# A nanobody against an antibiotic biosynthesis monooxygenase family protein

Target, from Gammaproteobacteria: MCILEMVTFTVKMGVTEEHLQALSQDFEKALKREVPGFIRRSLVKSIANNLWIELIWWDSMKSASLALEVVTKTREFDMYCSALLDGGGNDISYFQAISTV

Starting nanobody: QVQLQESGGGLVQPGGSLRLSCSASGSIFIINEAGWYRQALGKQRELVANIISPRNIKYIDSVKGRFTISRDNAKNMVYLQMNSLKPEDTAVYFCNAKIVEDDDDDELHDYWGQGTQVTVSS

In silico complex, binder last:
């Protein structure tokens, strides 16, 4: 079963899209290194406002839950969150993939 | 199977502080998300605070700045530090956790504690 994690956030003033992309790519390296159940990730930006979304696919809810324990202790995660408004105080939602392309 | 047990409730004067603890025990499990709810006499249970990670914490407006939720994953503990307590905070406080168990790794199961009474009166 494939689980989608959706994390919404805004970024601090002065953080460029290029810088955020670099932080997000480093974060992906940490996901691949630390969590065996990581499948893939996308970073998207709202067309309408200053909202950003990390979309992370996991092989199970167990893997997504383990990521909270291990990934949040990494330097890559700390650096990413330091660029986010409110330190990444954001909504996390989980979805079961019913149909995928 | 997981059990949640609250502790730390009691009687306190207005302006006082209490620290609630919630211990999760059982077979192999992972806490994905945890929270504290409260139910005052004659009212519906309401969310007080919720934590997924140190960087994803939510509070209802009436407790912001006074209450702090935290968790210790190594000890499977969830805490609620309650400062500047008011009579309106009087309620039974319940620990809630959404948990993945080792034998069902695609479902989050809700577990609830029995509740601990907090009474704020002079």
């Amino acid at each position: 079963m494939c689980i989608l994690e959706m994390v919404t956030f805004t970024v601090k003033m002065g953080v460029t899209e290029e810088h955020l992309q670099a932080l997000s790519q480093d974060f992906e390296k940490a996901l691949k290194r630390e969590v065996p159940g990581f499948i893939r990730r996308s970073l998207v930006k709202s067309i309408a406002n200053n909202l950003w979304i990390e979309l992370i696919w996991w092989d199970s809810m167990k893997s997504a839950s383990l990521a909270l324990e291990v990934v949040t202790k990494t330097r890559e995660f700390d650096m990413y969150c330091s660029a986010l408004l409110d330190g990444g105080g954001n909504d996390i939602s989980y979805f079961q993939a019913i149909s995928t392309v | 199977q997981v059990q949640l047990q609250e502790s730390g409730g009691g009687l306190v004067q207005p302006g006082g502080s209490l620290r609630l603890s919630c211990s999760a025990s059982g077979s192999i499990f992972i806490i994905n998300e945890a929270g504290w709810y409260r139910q005052a006499l004659g009212k519906q249970r309401e969310l007080v605070a919720n934590i997924i990670s140190p960087r994803n914490i939510k509070y209802i407006d009436s407790v912001k700045g006074r209450f702090t939720i935290s968790r210790d994953n190594a000890k499977n503990m969830v805490y609620l530090q309650m400062n500047s307590l008011k009579p309106e905070d009087t309620a039974v406080y319940f620990c809630n956790a959404k948990i993945v168990e080792d034998d069902d790794d695609d479902e989050l199961h809700d577990y609830w504690g029995q509740g601990t009474q907090v009474t704020v009166s002079s």

The site spans the target's helical residues from Met61 to Ser82, strand residues including Tyr94, and a loop from Gly87 to Ile92. Numbering is sequential along each chain, not by an antibody scheme, and swaps are always in the binder. All structures and changes in binding are computed, and none has been confirmed by measurement.

## CDR1 and CDR3 around target Lys62 and Ser65

The variant with Ile30 to Leu, Val100 to Ala, Asp105 to Glu and Asp106 to Tyr is predicted to associate far less readily than the starting design. The original residues touch target Ser65, Leu66, Lys62 and Met1, and Asp105 pairs its backbone with target Met61 and Lys62. No reliable pose emerges to show which swap hurts.

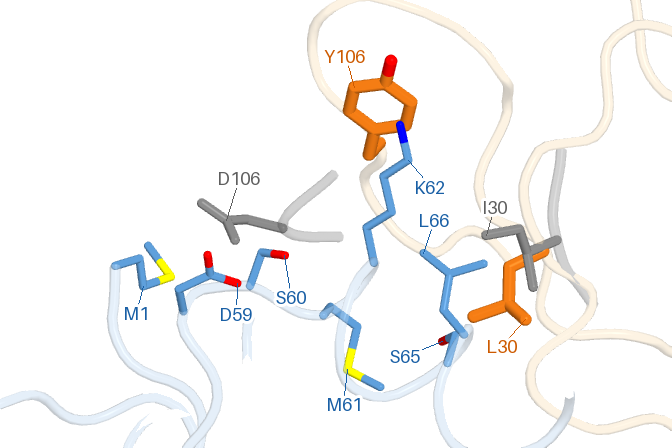
Asp106 to Tyr and Ile30 to Leu, overlaid on the earlier pose near target Met1 and Ser65, with old side chains gray, new ones orange and target residues blue. Throughout, dashed lines are the polar contacts of just the one model drawn; some don't hold up in repeat predictions, and the text doesn't count them.

Ile30 to Gln, Asn32 to Phe and Ile52 to Leu together make a predicted winner. Gln30 gives up target Leu66 but hydrogen bonds to Ser65. Phe32 trades hydrogen bonds to target Ser65 and Tyr94 for broader packing that includes Met61 and Leu68, while Leu52 keeps its predecessor's contacts. The added nonpolar contact may offset the loss of CDR3's salt bridge and backbone pairing. All three swaps carry forward.

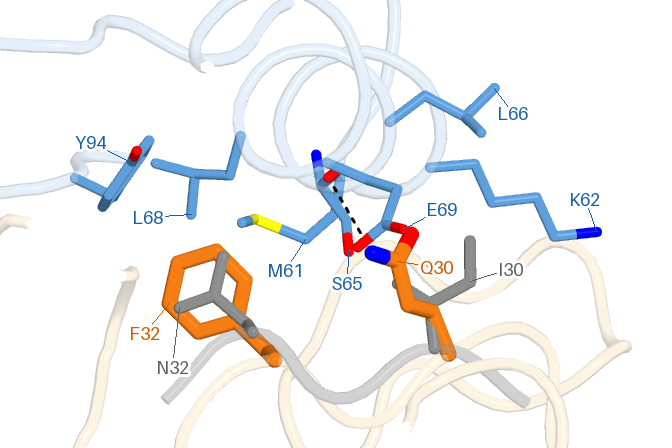
Asn32 to Phe and Ile30 to Gln beside target Met61, Ser65, Leu68 and Tyr94.

Phe32 to Ile alone renders the binder far less potent in the prediction. The ring lies against target Met61, Ser65, Leu68 and Tyr94, whereas the variant has no dependable pose. Isoleucine probably offers neither phenylalanine's broad face nor asparagine's hydrogen bonds.

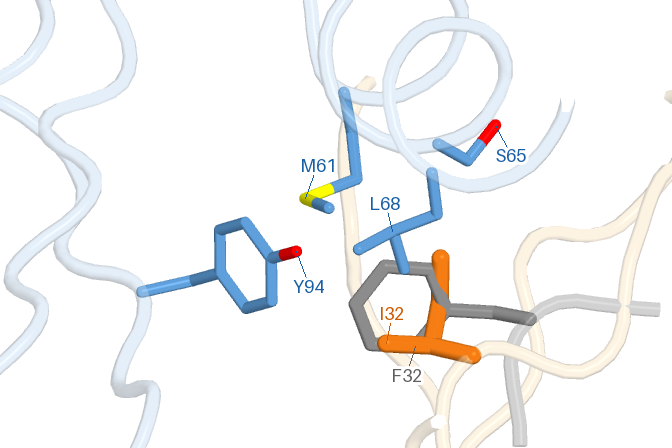
Phe32 to Ile among target Met61, Ser65, Leu68 and Tyr94.

With Phe29 to Leu, Gln30 to Asp and Val100 to Met, predicted engagement wanes sharply. Binder Phe29 and Val100 both rest on target Lys62, and Gln30 bonds to Ser65. Aspartate may be too short, or repelled by target Glu69, but the variant cannot be placed reliably enough to tell.

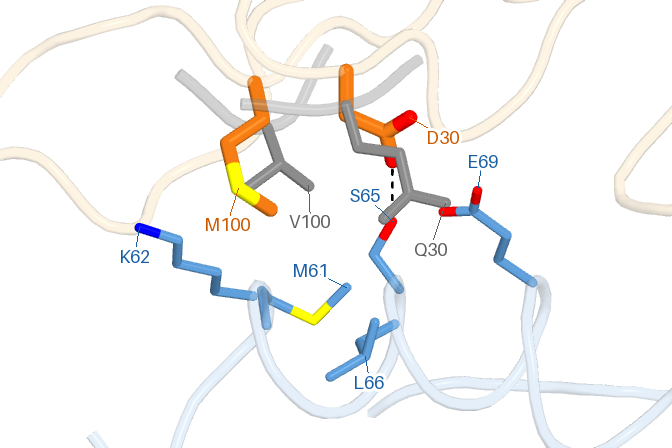
Val100 to Met and Gln30 to Asp near target Lys62, Ser65 and Glu69.

Gln30 to Ile, Phe32 to Asn and Asp103 to Asn are, as a set, computed to be unfavorable. Ile30 loses the hydrogen bonds to target Ser65, and Asn32 bonds there without replacing the ring's packing. Position 103 lets go of target Lys62. CDR3 regains a salt bridge, apparently too little to compensate.

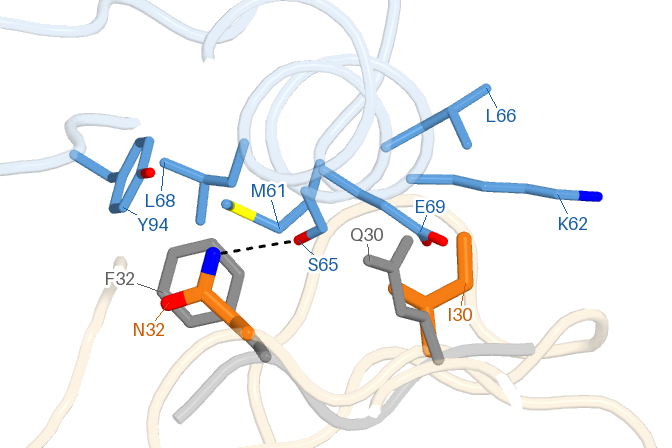
Phe32 to Asn and Gln30 to Ile around target Lys62, Ser65 and Tyr94.

Carrying Phe29 to Tyr, Val100 to Leu and Asp106 to Glu, the binder is expected to bind worse than the best design so far. Tyr29 still meets target Lys62, Leu100 adds Met61, and Glu106 keeps its bond to the Met61 backbone but stops packing on that residue. The cost may lie partly elsewhere, as binder Gln30 loses its bond to the target Ser65 backbone and Asn73 its packing against Glu69.

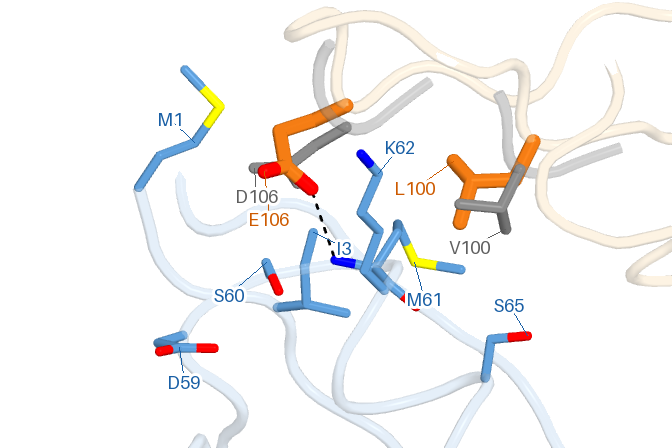
Asp106 to Glu and Val100 to Leu beside target Ser60, Met61 and Lys62.

## CDR2 at target Phe77 and the CDR3 edge at Met61

The Ser53 to Tyr variant is predicted to associate more readily than the best design so far. Serine only grazes target Leu68, while tyrosine reaches Leu68, Thr72 and Phe77. The ring seems to fill an unused, largely nonpolar patch, outweighing a lost hydrogen bond from binder Asp103 to target Lys62. Tyr53 is kept.

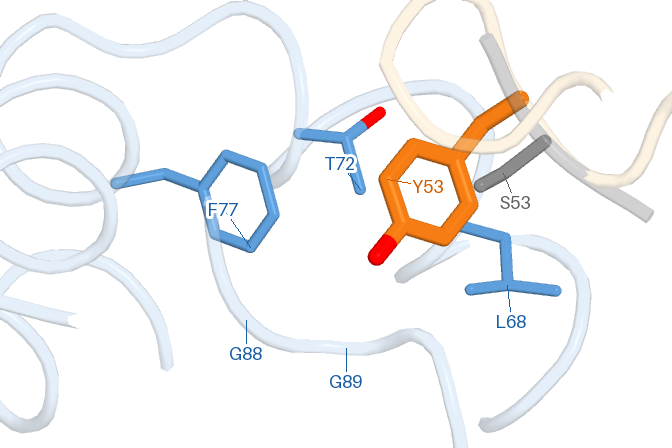
Ser53 to Tyr next to target Leu68, Thr72 and Phe77.

Phe29 to Tyr, Glu101 to Leu, Asp106 to Asn and Glu107 to Gly add up to a computed winner, and all four stay. Tyr29 still rests on target Lys62, and Leu101 and Gly107 make only glancing contact. Asn106 keeps the bond to the target Met61 backbone, while its packing shifts to Met1. Trimming this very acidic loop's charge may help it settle, since binder Asp105 gains a salt bridge to target Lys62.

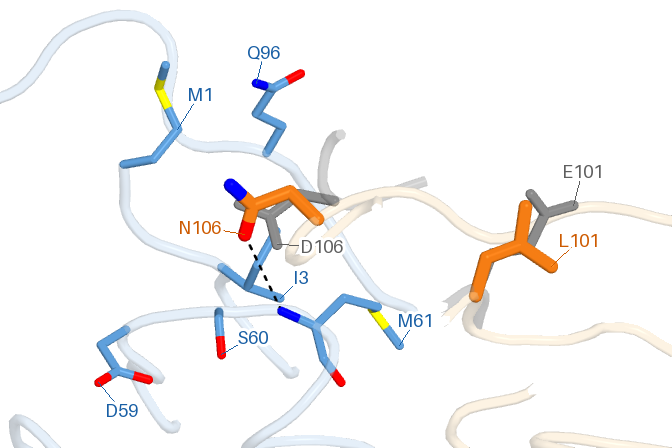
Asp106 to Asn and Glu101 to Leu, with target Met1, Ile3, Ser60 and Met61.

Leu52 to Tyr, Tyr53 to Val and Asn106 to Glu leave the binder far less potent, as modelled. Tyr52 loses target Leu68 and merely brushes Ile92. Val53 retains Leu68 but cannot reach Thr72, Phe77 or Ile92, and Glu106 loses the bond to the target Met61 backbone. Emptying the patch at Phe77 plausibly contributes.

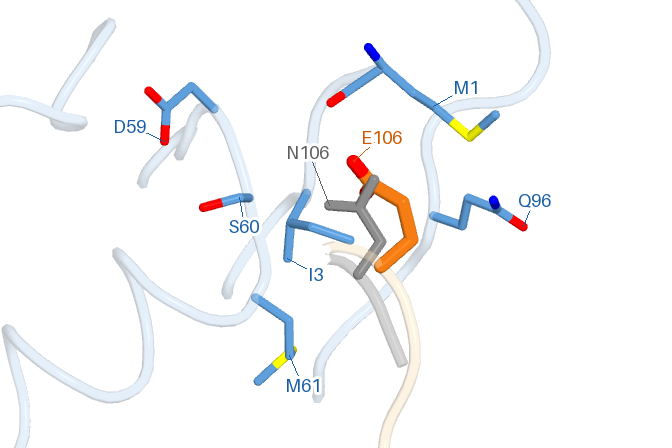
Asn106 to Glu near target Met1, Ser60 and Met61.

With Tyr29 to Ser, Phe32 to Gly, Asn56 to Ile and Gly107 to Arg, computed engagement falls steeply and no credible pose remains. The swaps remove the rings covering target Lys62 and the Ser65 area, along with the asparagine that bonds to the target Gly89 backbone. They also add bulk near Met61, and any of these could matter.

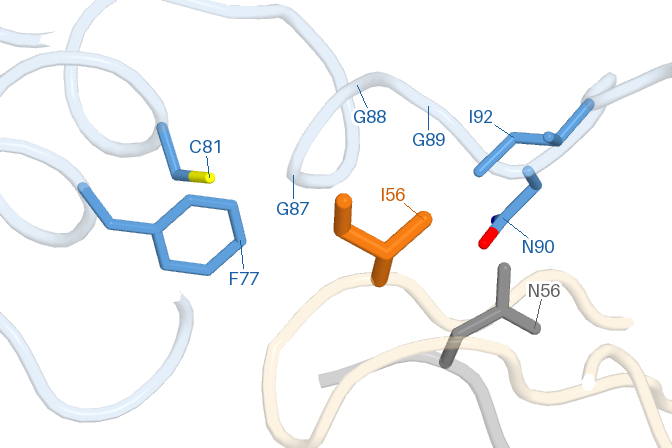
Asn56 to Ile beside target Gly89, Asn90 and Ile92.

Arg55 to Ser has essentially no predicted effect, and arginine stays. It lies along target Phe77 and Cys81 and forms a salt bridge with Asp78, while serine just skims Phe77. Those contacts seem to bring little net gain, perhaps because ordering and desolvating a long, charged side chain is costly.

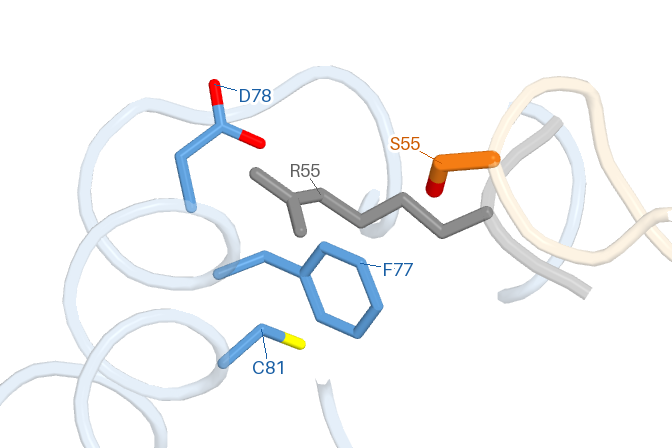
Arg55 to Ser facing target Phe77, Asp78 and Cys81.

Carrying Tyr29 to Phe, Gln30 to Ile, Tyr53 to Ser and Asn106 to Asp, the binder is predicted to bind far worse. Its pose is uncertain, but the swaps remove Gln30's bonds to target Ser65 and the ring beside Phe77. Every incoming residue occurs in the starting design, so context evidently matters.

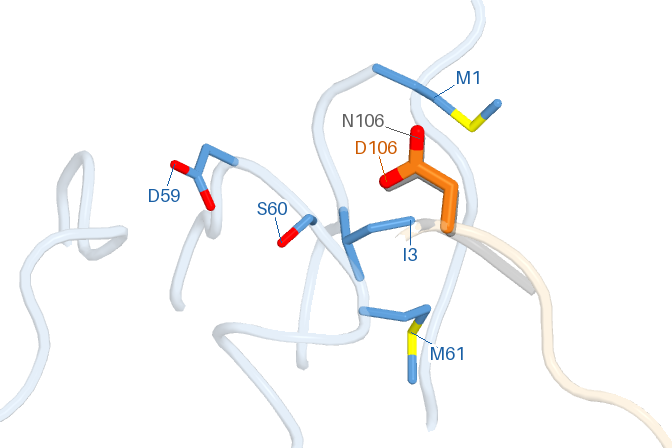
Asn106 to Asp near target Asp59, Ser60 and Met61.

The variant with Tyr29 to Arg, Arg55 to Lys, Leu101 to Phe and Asp102 to Ser is expected to associate far less readily. Lys55 keeps the salt bridge to target Asp78 but not the packing. Binder positions 100, 101 and 102 all lose touch with target Lys62, and Arg29 puts a like charge against it. Since serine is tolerated at 55, the changes around Lys62 are the likelier cause.

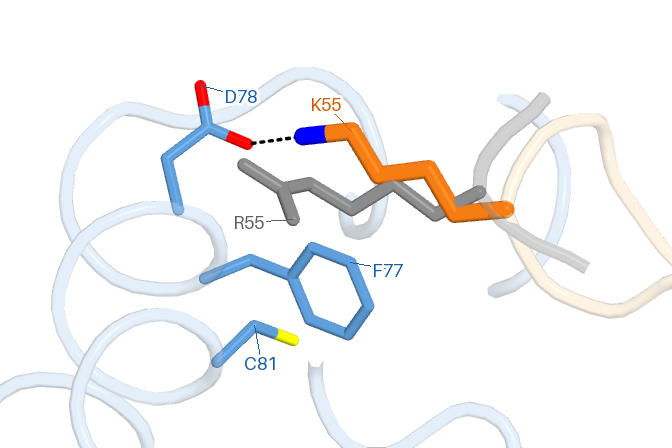
Arg55 to Lys beside target Phe77, Asp78 and Cys81.

## Target Ser65, Met61 and the loop at Asp91

Tyr29 to Phe, Gln30 to Ile and Phe32 to Asn form a predicted winner and carry forward, restoring the original CDR1. Phe29 stays on target Lys62. Ile30 exchanges hydrogen bonds for packing along Ser65, Leu66 and Glu69, and Asn32 replaces the ring with bonds to Ser65 and Tyr94. Binder Tyr53 and Arg55 also gain bonds to the target backbone at Gly88 and Gly87. The same swaps at 30 and 32 fared worse earlier, alongside Asp103 to Asn, so their value may depend on the revised CDR2 and CDR3.

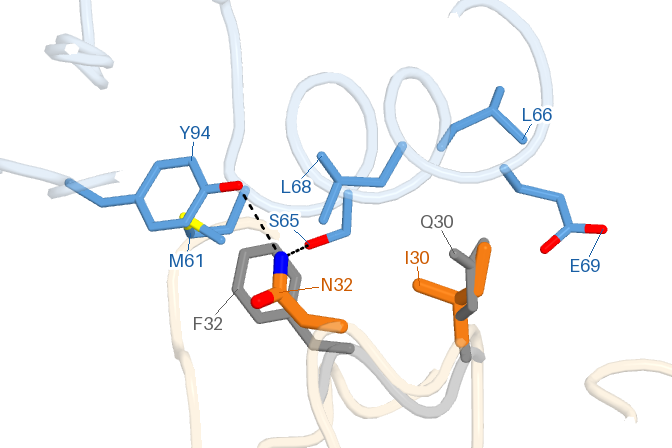
Phe32 to Asn and Gln30 to Ile against target Ser65, Leu66, Glu69 and Tyr94.

Asn32 to Leu, Leu52 to Lys, Asp102 to Gly and Leu108 to Ile render the binder far less potent in the model, with no trustworthy pose. Leucine cannot make Asn32's bonds to target Ser65 and Tyr94, and lysine brings a charge toward nonpolar Ile92. Both are plausible causes, though the CDR3 swaps also alter residues touching target Lys62 and Met61.

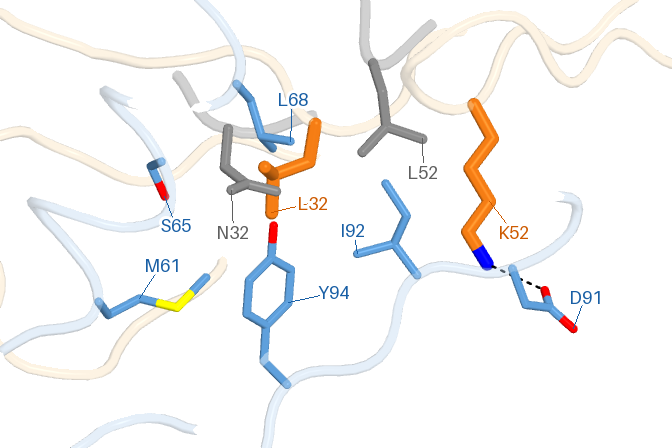
Asn32 to Leu and Leu52 to Lys near target Ser65, Ile92 and Tyr94.

With Lys58 to Pro, Gly107 to Pro and Leu108 to Met, predicted engagement drops sharply. Pro58 forfeits the salt bridge to target Asp91, and Pro107 loses a faint contact with Met61, which Met108 still touches. CDR2's bonds to target Gly87 and Gly88 also disappear, suggesting that the prolines may distort the loops.

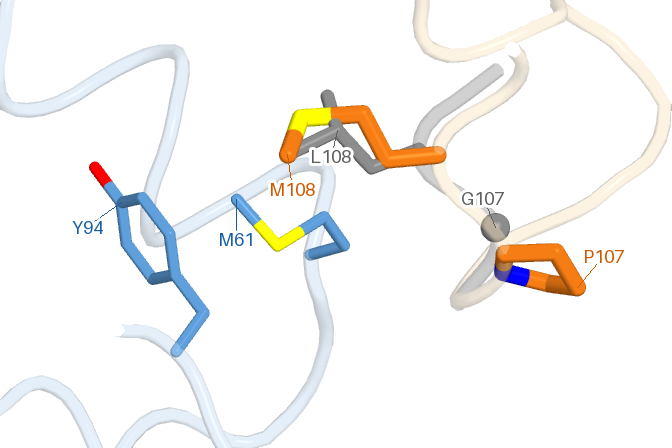
Leu108 to Met and Gly107 to Pro near target Met61 and Tyr94.

## What the target wants

The best design overall differs from the start by Ile52 to Leu, Ser53 to Tyr, Glu101 to Leu, Asp106 to Asn and Glu107 to Gly. It has a confidently modelled interface and is predicted to bind far better.

Final sequence: QVQLQESGGGLVQPGGSLRLSCSASGSIFIINEAGWYRQALGKQRELVANILYPRNIKYIDSVKGRFTISRDNAKNMVYLQMNSLKPEDTAVYFCNAKIVLDDDDNGLHDYWGQGTQVTVSS

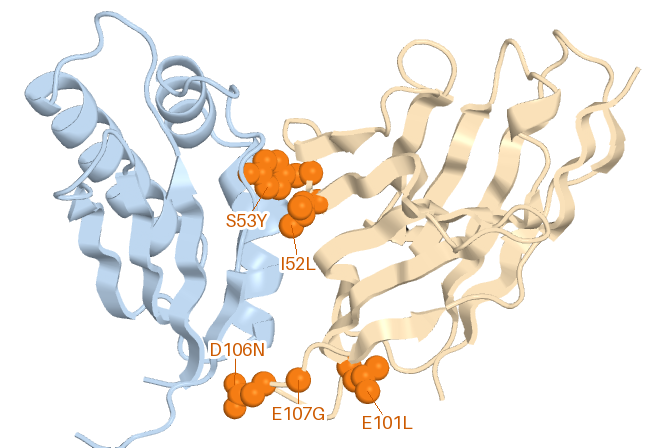
The final complex, with the target pale blue, the binder pale orange and side chains that differ from the start as orange spheres.

The predictions favor tyrosine at binder position 53, against target Leu68, Thr72 and Phe77, the only gain traced to a single swap. In CDR1 they favor an aromatic ring at 29 on target Lys62, with Ile30 along the helix and Asn32 bonding to Ser65 and Tyr94. Gln30 with Phe32 is a workable alternative.

The favored CDR3 is less acidic but retains Val100, Asp102 and Asp105 around target Lys62, with Asn106 and Leu108 at Met61. In CDR2, nonpolar Leu52 meets target Ile92, Asn56 bonds to the loop backbone and Lys58 pairs with Asp91, while Arg55 appears dispensable.

The predictions argue directly against isoleucine at 32. Less certainly, because these come in combined swaps, they disfavor small residues at 53, positive charge at 29 or 52, and proline at 58 or 107.